# Variants of a minibinder against a cyanobacterial methyltransferase

The starting design was a 77-residue minibinder that laid its first strand alongside a strand of the target, a methyltransferase from Cyanophyceae, with a helix packed on either side. All structures and outcomes here were computed rather than measured, so every statement about binding is a prediction.

Target sequence: MESFDAILCGTAIVYFRDIPASLRNWYCWLKPGGIVAFSCCSERSCEAPLLVKVCAKYGIRLLNINEPTGTPEKCCNLLQEVGFQNVQVQTKQLGFYRDVEELGQWNGMWFHPRENPLSQLTSEQMEKLKAEYRKEVEERATVQGVWYENMTFFVTGQKA

Starting binder: MSYFEIDFEELAEALEEMPGIDLSKKKLIIAFRVFYDAETGKLGFSVLPSSNNPSEEEREAFKEAAEEILYEELGIR

This is the structural model for those sequences.
Amino acid sequence: MESFDAILCGTAIVYFRDIPASLRNWYCWLKPGGIVAFSCCSERSCEAPLLVKVCAKYGIRLLNINEPTGTPEKCCNLLQEVGFQNVQVQTKQLGFYRDVEELGQWNGMWFHPRENPLSQLTSEQMEKLKAEYRKEVEERATVQGVWYENMTFFVTGQKA
Amino acid sequence: MSYFEIDFEELAEALEEMPGIDLSKKKLIIAFRVFYDAETGKLGFSVLPSSNNPSEEEREAFKEAAEEILYEELGIR
């Protein structure tokens, strides 16, 4: 228990099945005065919002993996509810323009810690989703490519 | 598949800019990454070296204990 001075979790927090439970465990692992830090993306970042939109056209409700930590307020609440103090969030825009063909070639891969509704699709259904996703990416193209949003949060908390 | 190593560097830079955060005197730091293995369809996990590691023996003992618990939390065991 109380063995670590700091716990640093990169953009990995969204993969945990029960984020509050994990943060409570990490709180217990930290010494008094210990620090937790993690990074995550806004709920508007990366491929997830577009994939959710595309799947919805076919009656498929896809969960946005970034949603539980998807705003600075959500990040703060998660740490404060566990008992962390001096909670801070720094936001950085790490987005950039990506090549249309690179971004539009989704291979069908998707992960969420609680469920994956895409696992039940036929190959025919999956190819329709890939084509619709590619179409949506192509529609967003400019001479610079496609803007790939990545609003990243860097979050810290301290155990009293 | 993206690796946390890039995010880890960005996290370290952000921490240096945050008021009241000072890791220079922290001895036992655990840092870790999670990645998706498309070939197996499962998550992978590893503990990364800390900047203020004690002896290698002490570091390995903490790494093994942390990995066991984190595997359970991620649901990959």

Binder Leu28, Ile30 and Phe32 paired through backbone hydrogen bonds with the target stretch from Asp5 to Leu8. The binder's first helix lay over target Leu8, Ala37, Gln90 and Phe154, and its second helix met target Phe4, Phe16, Trp26 and Trp29. Each variant was made from the template, meaning the best design up to that point, and all edits were in the binder.

1. The first variant had glutamine in place of Met18, a first-helix residue that rested against target Gln90, Phe154 and Thr156. The change seemed to hurt predicted binding, and the starting design remained the template. No reliable pose emerged, so there were no new contacts to explain the result.

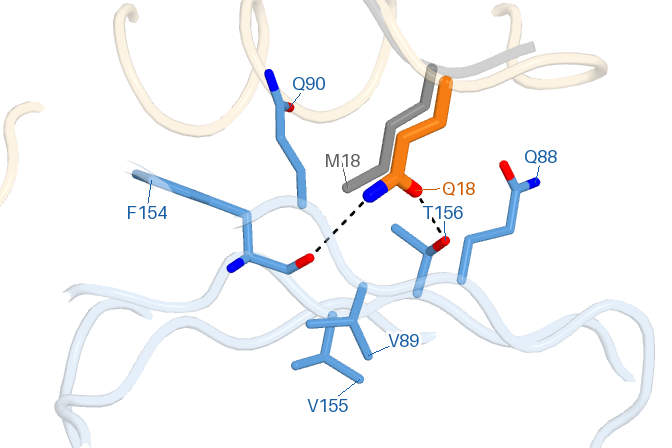
Glutamine (orange) in place of binder Met18 (gray), with target residues in blue, including Gln90, Phe154 and Thr156. Throughout, dashed lines are the polar contacts of just the one model drawn; the text counts only contacts that most of the models share.

2. Leucine went in place of Ile30, which touched target Phe4 and paired its backbone with target Ala6 and Leu8. This edit in the binder strengthened predicted binding, and the variant became the template. Leu30 kept those contacts and also reached target Ile7 and Trp29, while binder Val34 gained a backbone hydrogen bond with target Thr11. Leucine branches farther from the backbone than isoleucine, which probably let it fill this hydrophobic patch more fully.

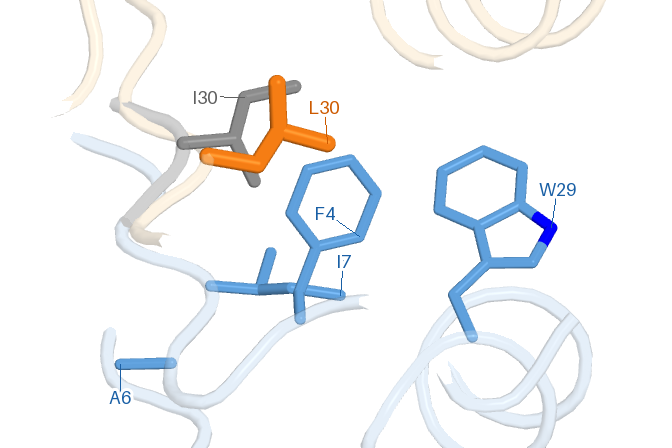
Leucine in place of Ile30, with target Phe4, Ala6, Ile7 and Trp29.

3. Phenylalanine went in place of Tyr36, a first-strand residue lying against target Tyr15 and Phe111. As modeled, the edit appeared to leave binding about the same, and it was not kept. Phe36 met the same partners, suggesting that the tyrosine hydroxyl contributed little.

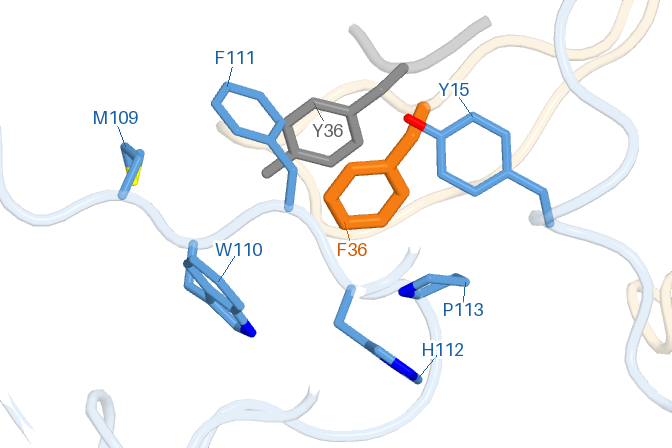
Phenylalanine in place of Tyr36, with target Tyr15 and Met109 through Pro113.

4. This variant had lysine in place of Leu23, a loop residue that grazed target Ala6 and Ile35. The change seemed to hurt predicted binding and was dropped. Lys23 found no stable partner, and contacts shifted elsewhere: binder Glu13 gained a salt bridge to target Lys92, but binder Ile6 and Phe8 lost contacts. A charge beside this nonpolar surface may have disturbed the seating of the first helix.

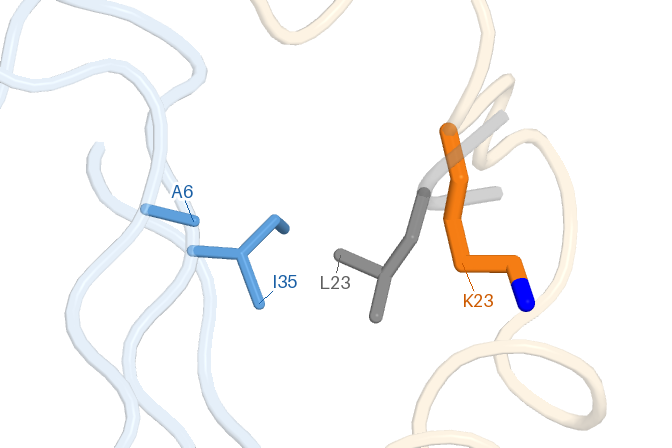
Lysine in place of Leu23, with target Ala6 and Ile35.

5. Glutamine went in place of Glu5, a loop residue touching target Thr11. This edit left predicted binding essentially as it was, and the template stood. Gln5 made no lasting contact, so neither the charge nor the old contact seemed important.

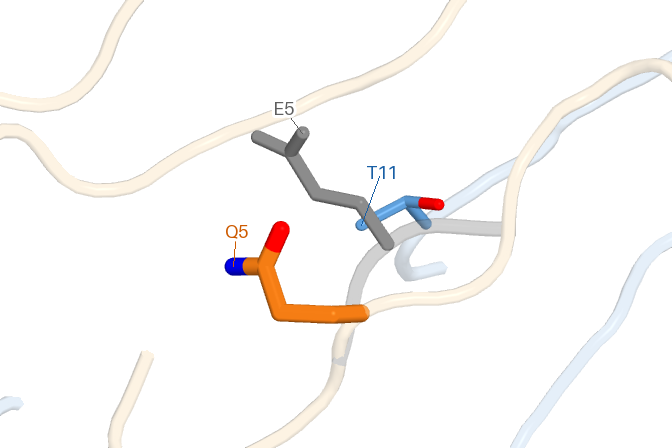
Glutamine in place of Glu5, with target Thr11.

6. Threonine went in place of Ala14, which faced target Phe154 from the first helix. In the model, binding appeared largely unaffected, and alanine stayed. Thr14 added contact with target Gln90 and a hydrogen bond to target Lys92, but binder Met18 came off target Phe154. The gains and losses may have canceled.

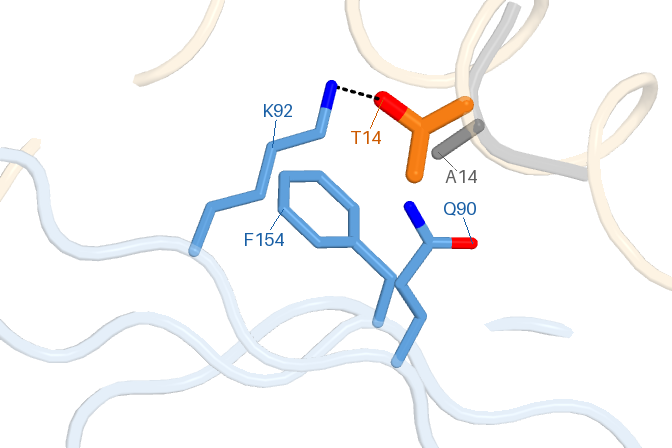
Threonine in place of Ala14, with target Gln90, Lys92 and Phe154.

7. Two first-helix edits came together: proline in place of Phe8, which lay on target Leu8 and Gly10, and glutamine in place of Glu17, which brushed target Gln90. The pair seemed to do little to predicted binding, and neither was kept. Pro8 only skimmed the old partners, and Gln17 had no steady one. Binder Leu11 picked up target Leu8 and Ala37, perhaps making up for the missing ring.

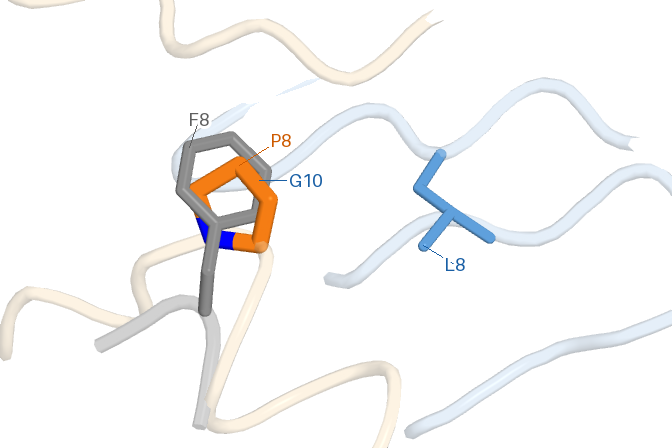
Proline in place of Phe8, with target Leu8 and Gly10.

8. Isoleucine went in place of Leu74, a second-helix residue against target Tyr15 and Phe16. This edit strengthened predicted binding and was carried into the template. Ile74 touched only target Phe16, but earlier in the helix, binder Ala65 gained target Phe4 and Trp29, and binder Glu68 also reached that tryptophan. Although some contacts were lost elsewhere, the helix may have settled better against these aromatic rings.

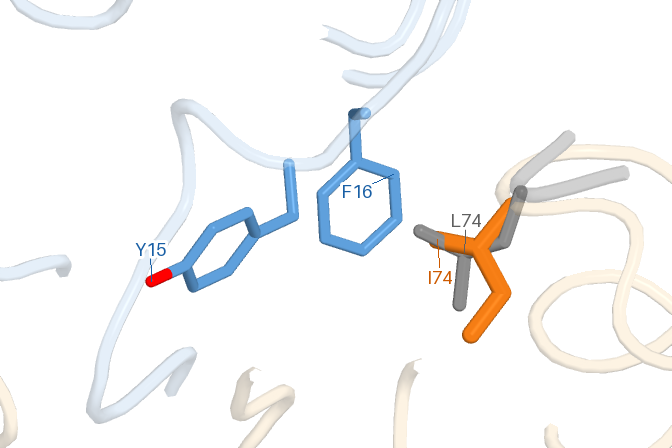
Isoleucine in place of Leu74, with target Tyr15 and Phe16.

9. Glutamine went in place of Phe32, whose ring sat among target Cys9, Phe16 and Trp26 while its backbone paired with target Leu8 and Gly10. As modeled, the edit appeared to impair binding severely, and it was discarded. Gln32 kept the backbone pairing but lost target Phe16, and binder Ala31, Val34 and Tyr36 also lost packing. A polar amide was probably a poor substitute for a ring in this aromatic cluster.

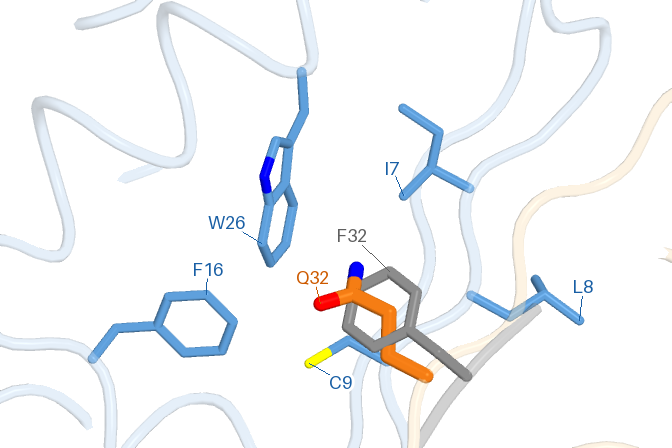
Glutamine in place of Phe32, with target residues including Cys9, Phe16 and Trp26.

10. This variant combined tyrosine in place of binder Phe4, a loop residue with no stable target contact, and lysine in place of Arg33, which touched target Gly10 and Thr11. The changes seemed to do nothing much for predicted binding and were not kept. Tyr4 reached target Asn150, while Lys33 held only target Gly10. The effects could have been either small or offsetting.

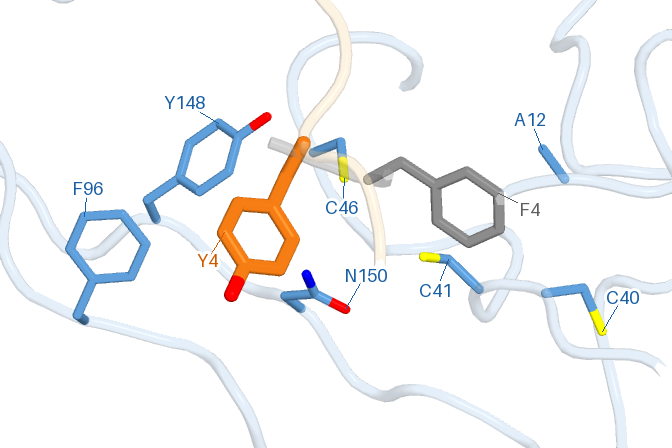
Tyrosine in place of binder Phe4, with target residues including Phe96, Tyr148 and Asn150.

11. Alanine went in place of Leu28, a first-strand residue that packed against target Ser3 and Phe4 and hydrogen-bonded through its backbone to target Asp5. This edit greatly weakened predicted binding, so leucine stayed. Ala28 kept its backbone bonds and still touched target Phe4, but lost Ser3, and binder Val34, Tyr36 and Ala65 lost contacts with target aromatics. Leucine's bulk probably helped seat both the strand and the second helix.

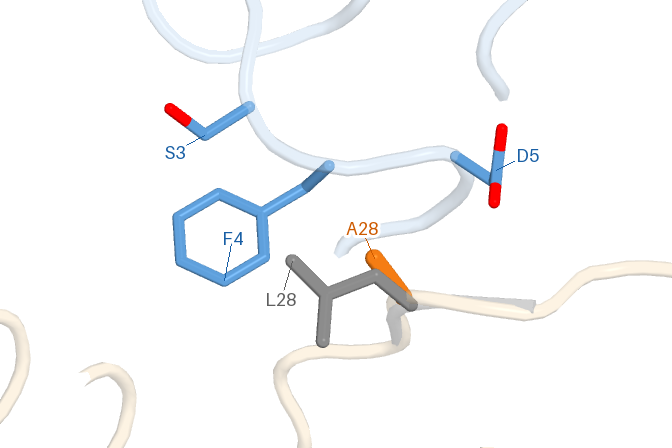
Alanine in place of Leu28, with target Ser3, Phe4 and Asp5.

12. Proline went in place of Ala38, a loop residue in slight contact with target Asn107 and Met109. Modeled binding appeared about the same, and the template was unchanged. Pro38 merely brushed target Met109, so the position was probably too peripheral to matter much.

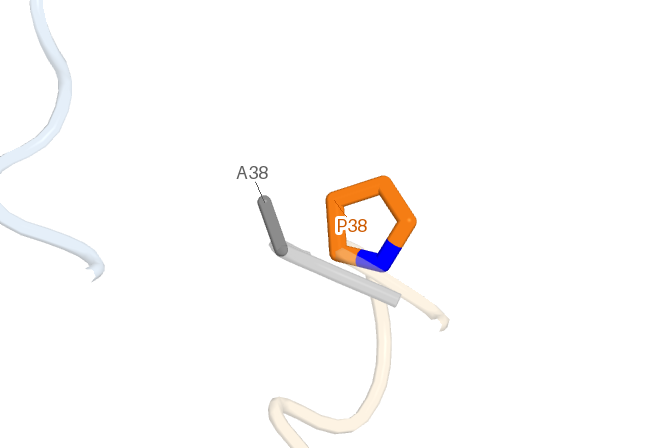
Proline in place of Ala38, with no target residue near enough to be drawn.

13. Phenylalanine in place of Tyr36 was tried again, now with Ile74 present and the tyrosine still against target Tyr15 and Phe111. The change seemed to make little difference to predicted binding and was not kept. Phe36 added target Met109 and Trp110, as did binder Met1. These extra contacts involved a target loop and the binder's terminus, and may have been too loosely held to help.

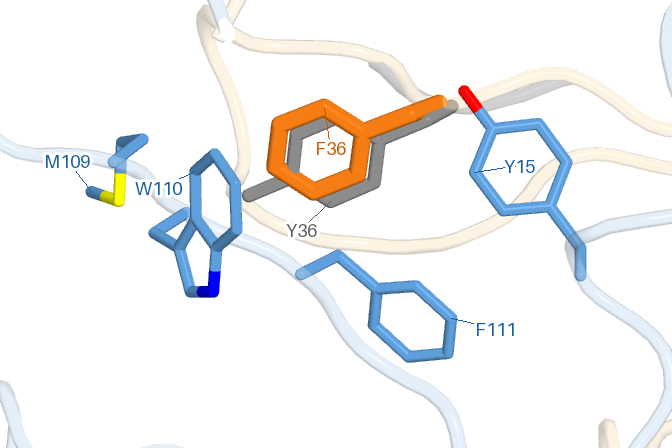
Phenylalanine in place of Tyr36, with target Tyr15, Met109, Trp110 and Phe111.

14. Glutamine in place of Met18 returned, together with lysine in place of Pro19. Met18 lay against target Gln88, Gln90, Phe154 and Thr156, and the Pro19 backbone hydrogen-bonded to target Gln88. These edits strengthened predicted binding, and both entered the template. Gln18 formed hydrogen bonds with target Gln88, Thr156 and the Phe154 backbone, and Lys19 with target Gln88, Thr156 and the Asn86 backbone. Binder Leu11 and Leu15 also gained packing. The polar network probably anchored the end of the first helix. Gln18 alone had fared worse on the starting design, so its value seemed to depend on context, and Lys19 was never tested alone.

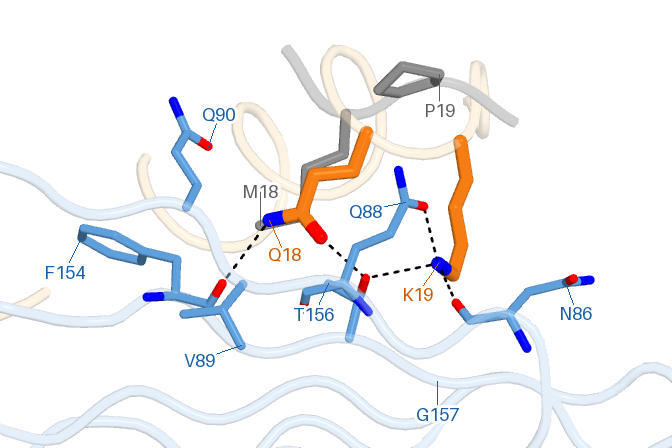
Glutamine in place of Met18 and lysine in place of Pro19, with target residues including Asn86, Gln88, Phe154 and Thr156.

15. Aspartate went in place of Glu73, a second-helix residue that touched target Phe16, paired its backbone with target Arg17 and hydrogen-bonded to target Ser22, Asn25 and Trp26. As modeled, the edit appeared to impair binding, and glutamate stayed. Of those partners, Asp73 kept only Phe16 and Arg17. The charge was the same, so the likely cause was a side chain one carbon too short to reach the others.

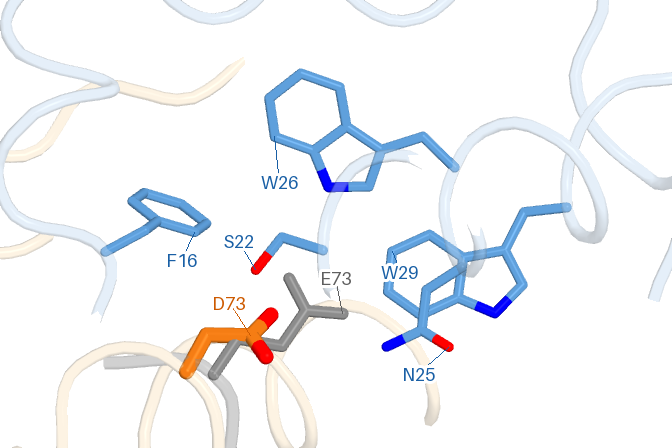
Aspartate in place of Glu73, with target residues including Phe16, Ser22, Asn25 and Trp26.

16. Alanine in place of Leu28 was repeated on the template carrying Gln18 and Lys19, where the leucine still met target Ser3, Phe4 and Asp5. The change seemed to hurt predicted binding badly and was dropped. Ala28 again lost target Ser3, and binder Val34, Tyr36 and Ala65 lost the same contacts as before. The new bonds on the first helix apparently could not replace this packing.

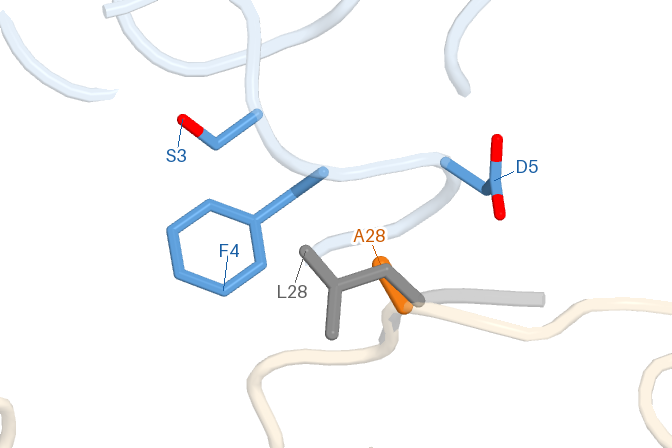
Alanine in place of Leu28, beside target Ser3, Phe4 and Asp5.

17. Alanine went in place of Leu11, which reached from the first helix to target Leu8, Ala37 and Phe38. This edit sharply weakened predicted binding and was not kept. Ala11 only grazed target Ala37, and binder Arg33 came away from target Gly10. The small methyl group probably left a gap between the helix and the target's sheet.

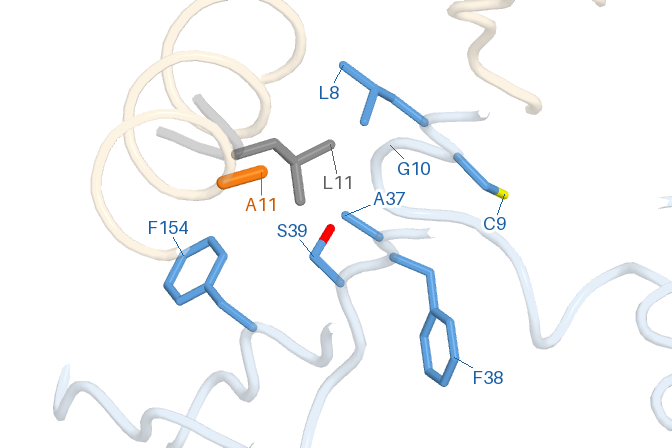
Alanine in place of Leu11, with target residues including Leu8, Ala37 and Phe38.

The best design overall was variant 14, which carried Gln18, Lys19, Leu30 and Ile74. It was predicted to bind far better than the starting design, and its interface was modeled with confidence.

Final binder: MSYFEIDFEELAEALEEQKGIDLSKKKLILAFRVFYDAETGKLGFSVLPSSNNPSEEEREAFKEAAEEILYEEIGIR

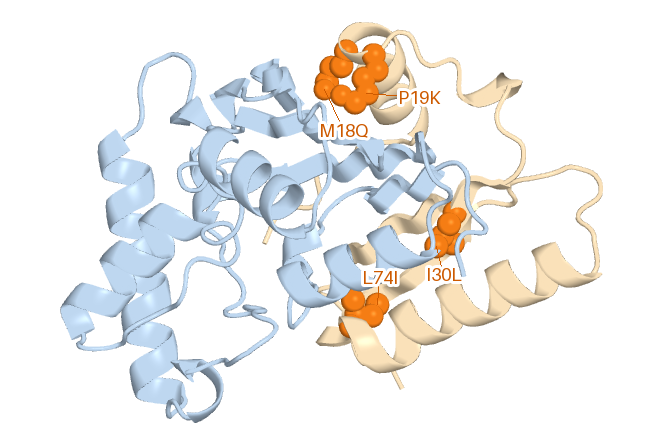
The final complex, with the target pale blue, the binder pale orange and the side chains that differ from the start as orange spheres.

The predictions favored a binder strand paired with target Asp5 through Gly10 and backed by large hydrophobic side chains: leucine at binder positions 28 and 30, and phenylalanine at 32. On the first helix, they favored leucine at 11 against the target's sheet, and Gln18 together with Lys19 near target Gln88 and Thr156. On the second, they favored isoleucine at 74 beside target Phe16, and glutamate at 73, long enough to reach target Ser22, Asn25 and Trp26. Tyrosine and phenylalanine served about equally at binder position 36, and the edits tried at 4, 5, 8, 14, 17, 33 and 38 made little difference. The predictions argued against shrinking binder Leu11 or Leu28, making Phe32 polar, shortening Glu73, putting lysine at 23 or introducing Gln18 alone.